Scientist: The target is an MmcQ/YjbR family DNA-binding protein from Alphaproteobacteria: MTWDEVVALALALPGATRGTSYGRDAVLVRGKMFVVTGKEPDHIVLRAGLDEVEMLIATDPGCFYQTPHYVGWPAVLARLAAADPERIAVLLERAWAGHASAAQRKARGL

The starting minibinder is: NNLSPAEKREYDKLARELIKELKEELKGFSKKEQYRILLELKRFLSENMEALSSIPPDTLFDLWMVIVFMAEEAEEEIEEEEEEEEQ

Predicted starting complex, target first:
Amino acid sequence: MTWDEVVALALALPGATRGTSYGRDAVLVRGKMFVVTGKEPDHIVLRAGLDEVEMLIATDPGCFYQTPHYVGWPAVLARLAAADPERIAVLLERAWAGHASAAQRKARGL
Amino acid sequence: NNLSPAEKREYDKLARELIKELKEELKGFSKKEQYRILLELKRFLSENMEALSSIPPDTLFDLWMVIVFMAEEAEEEIEEEEEEEEQ
């Protein structure tokens, strides 16, 4: 999976726009990033709740991880080379929904 | 947190201004000093979440993410400098 594929999935969500977050390419909704490029090429940072972060790392450690900088904060890193696009699409929708308006969630059927 | 959408936008504006000032203040420090300062700020946010509960959670997340990104950049520069010195 590539960053451009992640962006395509993210931009399908209502109100999502491509931009930057502190010099990194990102997708935002209502001015809030929900996915951004990681430090490593072809890695991403996704906003996810702490329990979800733990579950993702426990069930697919080849794809999902945290570095020490991220421990205890609601974000998970993903290796796109090992990523399942269908699972990434679900996680993008969850991350987007946390920042979307009620109208935007309704437009997505949420 | 019971802040209105307008109040949340004001916090986001203040956070962006704070980040801009932080970047400017750090320019006067070496990369090793910048890294140490950024780690201390990250620890401060983590250890003081209850005291900072009046700030919107999304604003705190944005601040934390920027601090982490800046720390990662400083860490890379320090590693590159050390590798060049060894060559």
């Amino acid at each position: 999976m590539t960053w451009d594929e992640v962006v395509a999935l993210a931009l399908a969500l209502p109100g999502a726009t491509r931009g930057t977050s502190y010099g990194r390419d990102a997708v935002l909704v209502r001015g809030k990033m929900f996915v951004v490029t990681g430090k490593e090429p072809d890695h991403i940072v996704l906003r996810a709740g702490l329990d979800e972060v733990e579950m993702l790392i426990a069930t697919d450690p080849g794809c999902f991880y945290q570095t020490p900088h991220y421990v205890g904060w609601p974000a998970v890193l993903a290796r796109l080379a090992a990523a399942d696009p269908e699972r990434i699409a679900v996680l993008l929708e969850r991350a987007w929904a946390g920042h979307a308006s009620a109208a935007q969630r309704k437009a997505r059927g949420l | 947190n019971n802040l209105s959408p307008a109040e949340k936008r004001e916090y986001d504006k203040l956070a962006r201004e704070l980040i801009k000032e932080l970047k400017e203040e750090l320019k006067g420090f070496s990369k090793k000093e910048q890294y140490r300062i950024l780690l201390e700020l990250k620890r401060f946010l983590s250890e003081n979440m209850e005291a900072l509960s009046s700030i919107p959670p999304d604003t705190l997340f944005d601040l934390w993410m920027v601090i982490v990104f800046m720390a990662e950049e400083a860490e890379e520069e320090i590693e590159e400098e050390e590798e060049e010195e060894e060559q």

Colleague: Every structure and outcome here reflects a computed view of the interface, not a laboratory measurement.

Scientist: Assess whether glutamate in place of the binder's Ala6, with lysine in place of Glu83, damages binding.

Colleague: It doesn't; predicted binding is stable. Neither position steadily touches the target, before or after. The starting design remains the parent, the best so far on which each round builds.

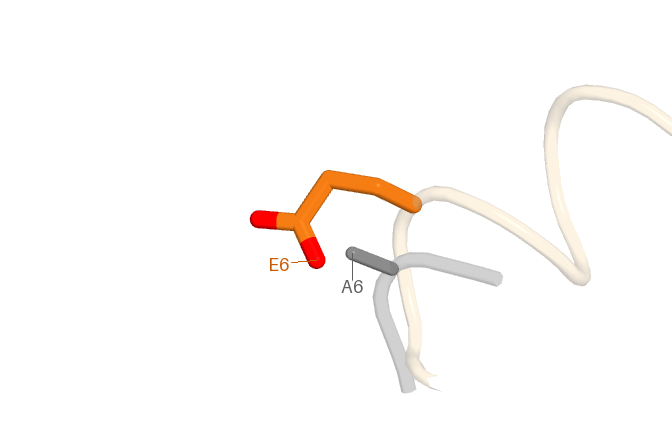
Glutamate in place of Ala6, with old side chains gray, new ones orange and target residues blue, though none is near enough here. Only one of the repeated predictions is pictured each time, with dashes for its possible hydrogen bonds; the text counts only contacts that most of the models share.

Scientist: Is binding gained or reduced with glycine in place of Asp58 and tryptophan in place of Asp62?

Colleague: Greatly reduced, in the prediction. In the parent's third helix, Asp58 forms a salt bridge with target Arg47, and Asp62 with target Lys32. Both charges disappear and no reliable pose emerges, though neither replacement can be singled out.

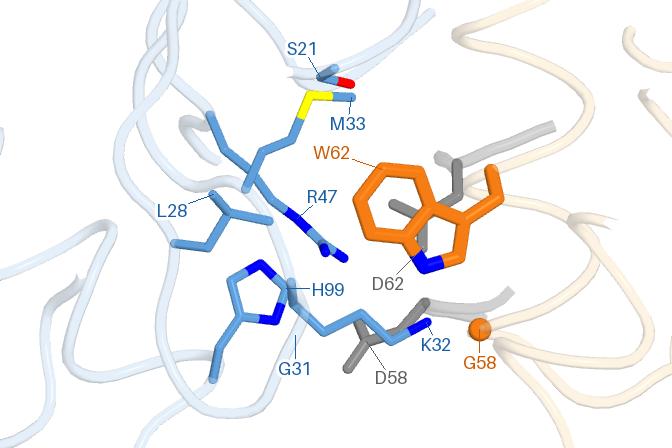
Glycine and tryptophan in place of Asp58 and Asp62, laid onto the parent's pose near target Lys32, Arg47 and His99.

Scientist: Does glutamine in place of Tyr35 weaken binding?

Colleague: No, modelled binding looks unaffected. This second-helix position stops resting against target His69 and the pose changes, so that contact seems dispensable. The parent stays.

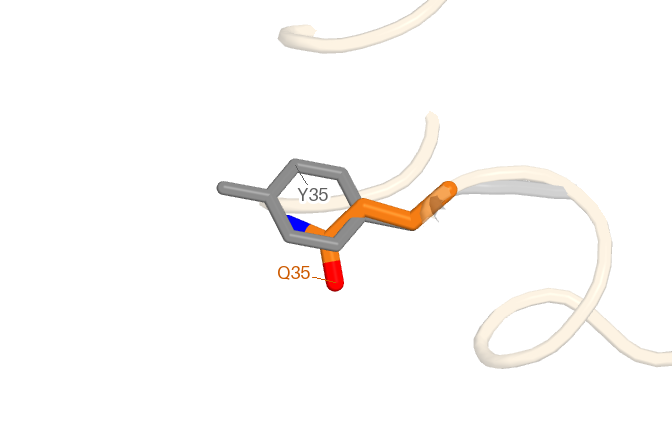
Glutamine in place of Tyr35, with the parent laid onto the new pose.

Scientist: How would you categorise histidine in place of Asp58: affinity-enhancing, reducing or neutral?

Colleague: Strongly affinity-reducing, as computed. Besides pairing with target Arg47, the aspartate hydrogen-bonds to target His99. Histidine yields no dependable pose, probably because this basic patch needs a negative charge.

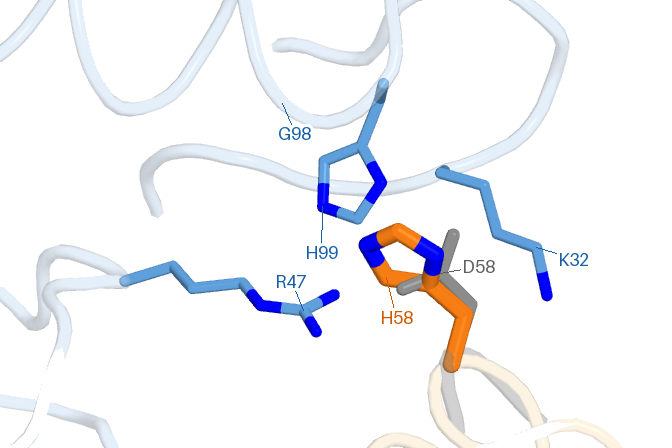
Histidine in place of Asp58, laid onto the parent's pose near target Lys32, Arg47 and His99.

Scientist: Assess whether glutamine in place of Glu72 harms binding.

Colleague: It does; predicted binding suffers. This third-helix glutamate forms a salt bridge with target Arg24, lies against Lys39 and hydrogen-bonds to Tyr70. Glutamine instead hydrogen-bonds to target Arg24 and touches His69. Its shape is similar, suggesting that charge matters.

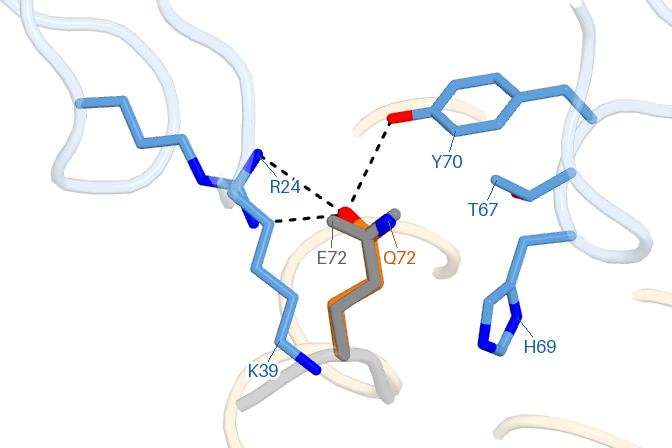
Glutamine in place of Glu72, near target Arg24, Lys39, His69 and Tyr70.

Scientist: Is binding gained or reduced with aspartate in place of Met65?

Colleague: Reduced, by prediction. Methionine, midway along the third helix, nestles against target Val45 and Tyr70. Aspartate pairs with target Arg47 instead, while binder Asp58 loses that partner. The new charge may merely steal a salt bridge while sacrificing hydrophobic packing.

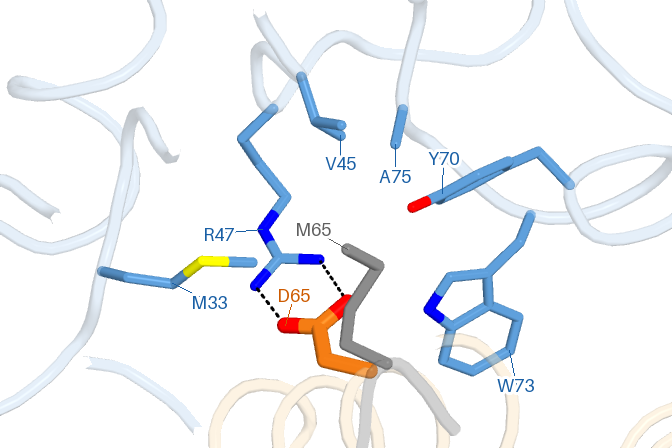
Aspartate in place of Met65, near target Val45, Arg47 and Tyr70.

Scientist: Does arginine in place of Glu72 weaken binding?

Colleague: Yes, expected binding falls sharply, and the pose becomes uncertain. A positive charge where glutamate met target Arg24 and Lys39 probably turns attraction into repulsion.

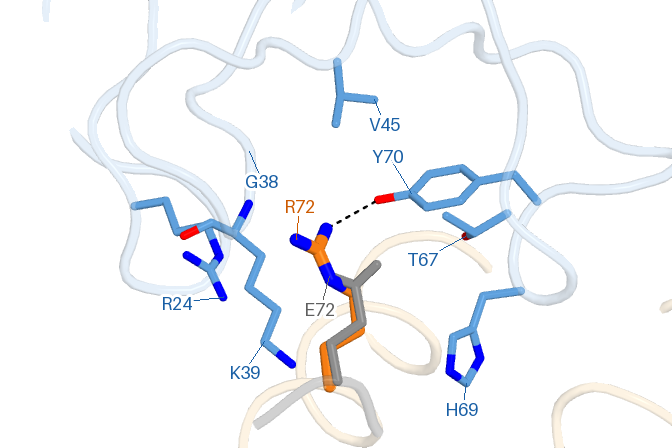
Arginine in place of Glu72, near target Arg24, Lys39 and Tyr70.

Scientist: Categorise alanine in place of Glu72.

Colleague: Affinity-reducing, in the model. Alanine keeps none of glutamate's contacts with target Arg24, Lys39 and Tyr70. As with glutamine, removing the charge appears less costly than reversing it.

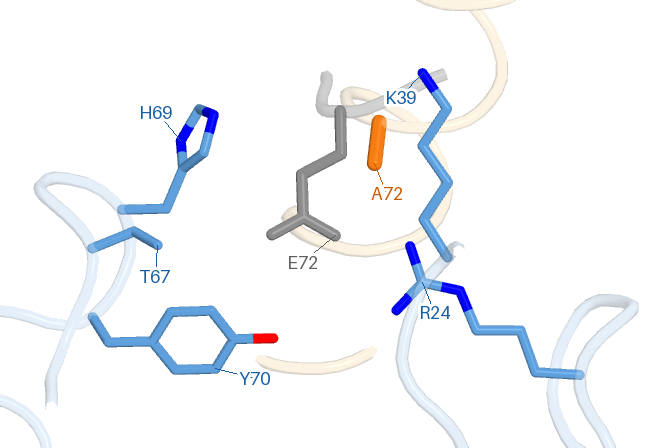
Alanine in place of Glu72, near target Arg24, Lys39 and Tyr70.

Scientist: Assess whether tyrosine in place of Phe69, with arginine in place of Glu72, damages binding.

Colleague: It does; predicted binding suffers badly. The parent's Phe69 sits against target Arg24 and Val36, but the variant cannot be placed reliably. Arginine alone is already very damaging, so this says little about tyrosine.

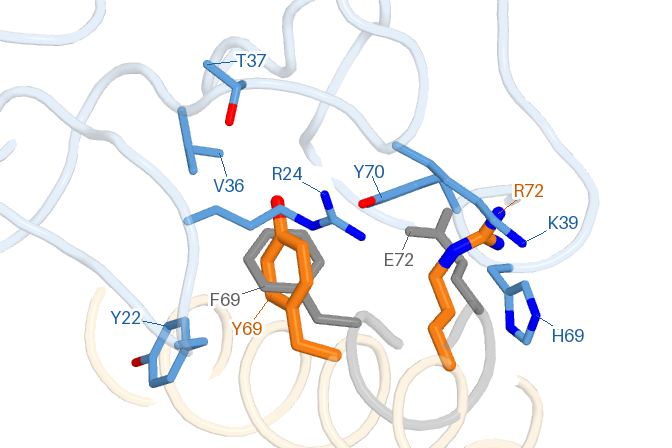
Tyrosine and arginine in place of Phe69 and Glu72, near target Arg24, Val36 and Lys39.

Scientist: Is binding gained or reduced with threonine in place of Val68?

Colleague: Gained, in the prediction, making this the new parent. In the third helix, valine touches target His69 and Tyr70; threonine, similar in size but bearing a hydroxyl, keeps only Tyr70. Elsewhere, binder Leu60 meets target Trp73, and binder Glu73 hydrogen-bonds to target Tyr22. The benefit may therefore come from the helix settling differently.

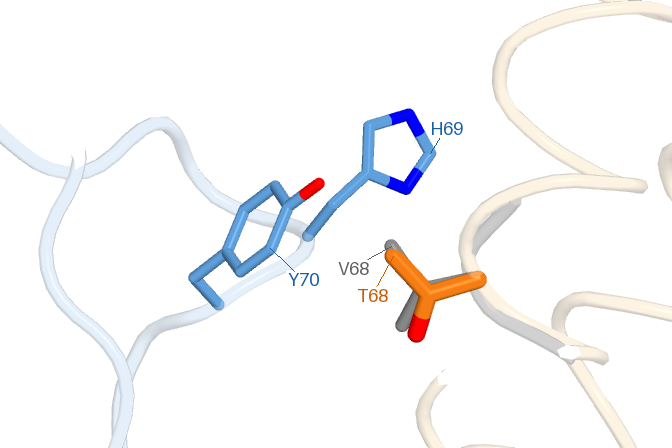
Threonine in place of Val68, near target His69 and Tyr70.

Scientist: Does tryptophan in place of Lys23, with serine in place of Phe69, weaken binding?

Colleague: Yes, it is predicted to. Lys23, in the first helix, leans on target Tyr22, whereas tryptophan makes no lasting contact. Phe69 covers target Tyr22, Arg24 and Val36, while serine only grazes the first two. Lost packing at either position could be responsible.

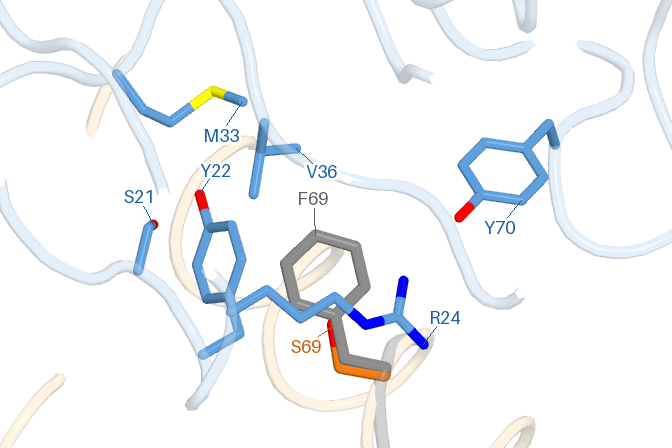
Serine in place of Phe69, near target Tyr22, Arg24 and Val36.

Scientist: Categorise tyrosine in place of Lys42.

Colleague: Affinity-reducing, as modelled. This second-helix lysine hydrogen-bonds to the backbone of target His69. Tyrosine finds no steady partner and the pose changes, perhaps because a rigid ring cannot copy lysine's flexible reach.

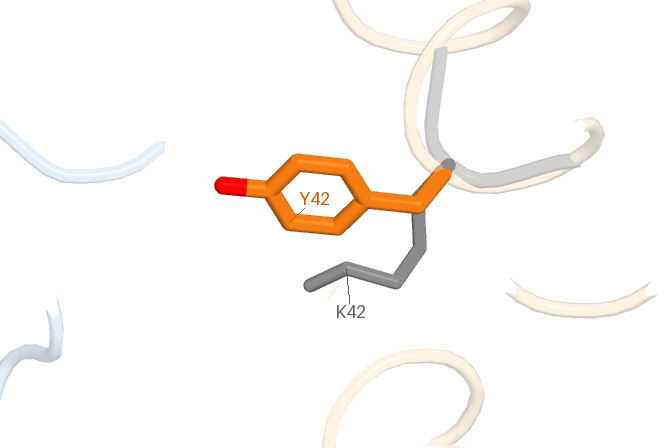
Tyrosine in place of Lys42, with the parent laid onto the new pose.

Scientist: Assess whether threonine in place of Ser46, with tyrosine in place of Trp64, hurts binding.

Colleague: It doesn't; predicted binding improves, and both replacements join Thr68 in the parent. Threonine keeps serine's hydrogen bond from the second helix to target Trp73. Tryptophan lay against target Tyr70, Trp73 and Ala75; tyrosine retains Trp73 and hydrogen-bonds to the backbone of target His69. Neighbouring binder Met65 picks up target Tyr70 and Ala75. The smaller ring may fit more snugly, but neither replacement is tested alone.

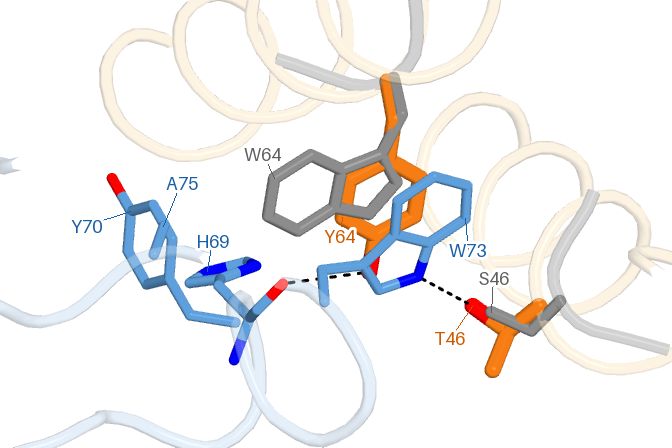
Threonine and tyrosine in place of Ser46 and Trp64, near target His69, Tyr70, Trp73 and Ala75.

Scientist: Is binding gained or reduced with lysine in place of Asp62 and valine in place of Thr68?

Colleague: Sharply reduced, as computed. The pose changes: position 62 trades its salt bridge with target Lys32 for contact with target His69 and Tyr70, which position 68 loses. Repulsion between lysines is plausible, though this round cannot separate the replacements.

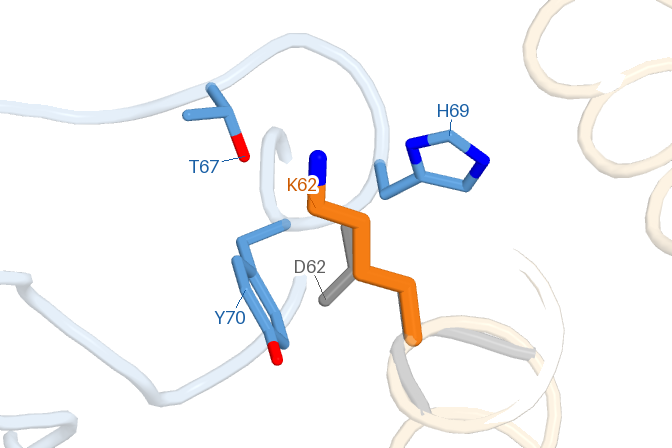
Lysine in place of Asp62, with the parent laid onto the new pose near target His69 and Tyr70.

Scientist: Does glutamate in place of Val66, with aspartate in place of Glu72, weaken binding?

Colleague: Yes, predicted binding drops steeply. Position 66 still touches target Tyr22, now with a charged side chain. Aspartate keeps target Lys39 but loses the bonds to Arg24 and Tyr70. It may be too short despite its charge, although either replacement could contribute.

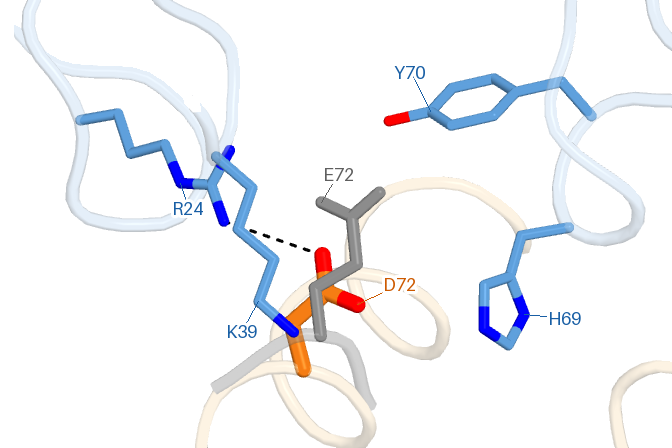
Aspartate in place of Glu72, near target Arg24, Lys39 and Tyr70.

Scientist: Categorise lysine in place of Asp62 on its own.

Colleague: Strongly affinity-reducing, by prediction. Again the salt bridge to target Lys32 vanishes, and lysine lands against target His69 and Tyr70 in another pose. This charge reversal appears sufficient, even with binder Thr68 retained.

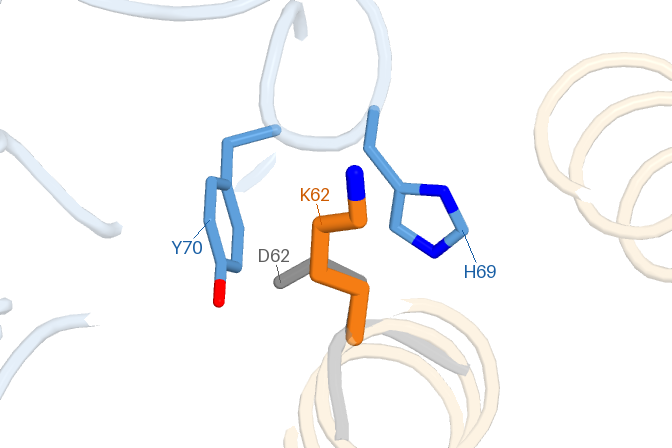
Lysine in place of Asp62, near target His69 and Tyr70, with the parent laid onto the new pose.

Scientist: Assess whether phenylalanine in place of Leu3, with glutamate in place of Leu39, damages binding.

Colleague: It does; modelled binding suffers. Position 3, in a loop, has no stable contact either way. Leu39, in the second helix, only brushes target His69, and glutamate holds no contact. Binder Lys42 loses its bond to that histidine's backbone, but the replaced residues' own contacts explain little.

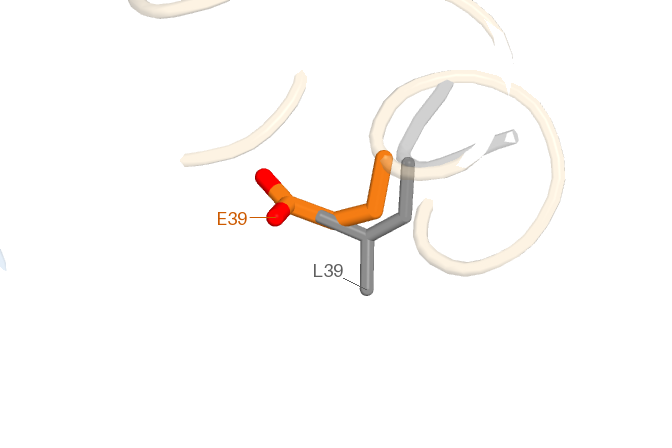
Glutamate in place of Leu39, with the parent laid onto the new pose.

Scientist: Which design is best overall?

Colleague: The one carrying Thr46, Tyr64 and Thr68, predicted to bind far better than the start, with a confidently modelled interface: NNLSPAEKREYDKLARELIKELKEELKGFSKKEQYRILLELKRFLTENMEALSSIPPDTLFDLYMVITFMAEEAEEEIEEEEEEEEQ

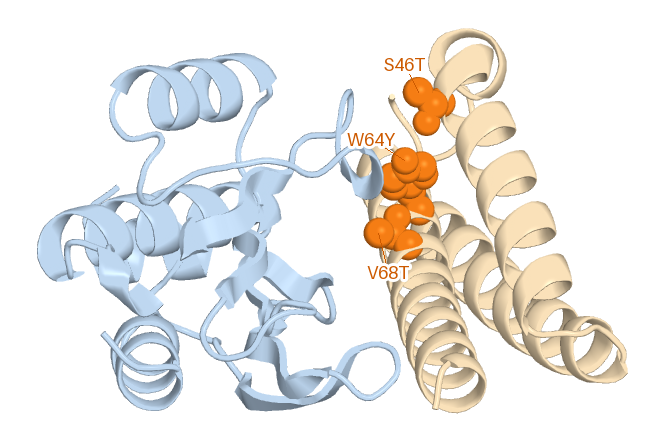
The final complex, with the target pale blue, the binder pale orange and side chains differing from the start as orange spheres.

Scientist: What does this target want from a binder?

Colleague: The predictions favor a third helix with acids facing the target's basic residues: binder Asp58 to target Arg47, Asp62 to Lys32 and Glu72 to Arg24. Between them they favor hydrophobic side chains, with binder Met65 against target Met33, Tyr70 and Ala75, and binder Phe69 against target Tyr22 and Val36. Around target His69, Tyr70 and Trp73, they favor the binder's small, polar Thr68, its flexible Lys42, and the hydrogen-bonding Thr46 and Tyr64 taken together.

They argue against putting a negative charge at binder position 65, tyrosine at 42 or a neutral residue at 72, and most strongly against losing the acid at 58 or reversing the charge at 62 or 72.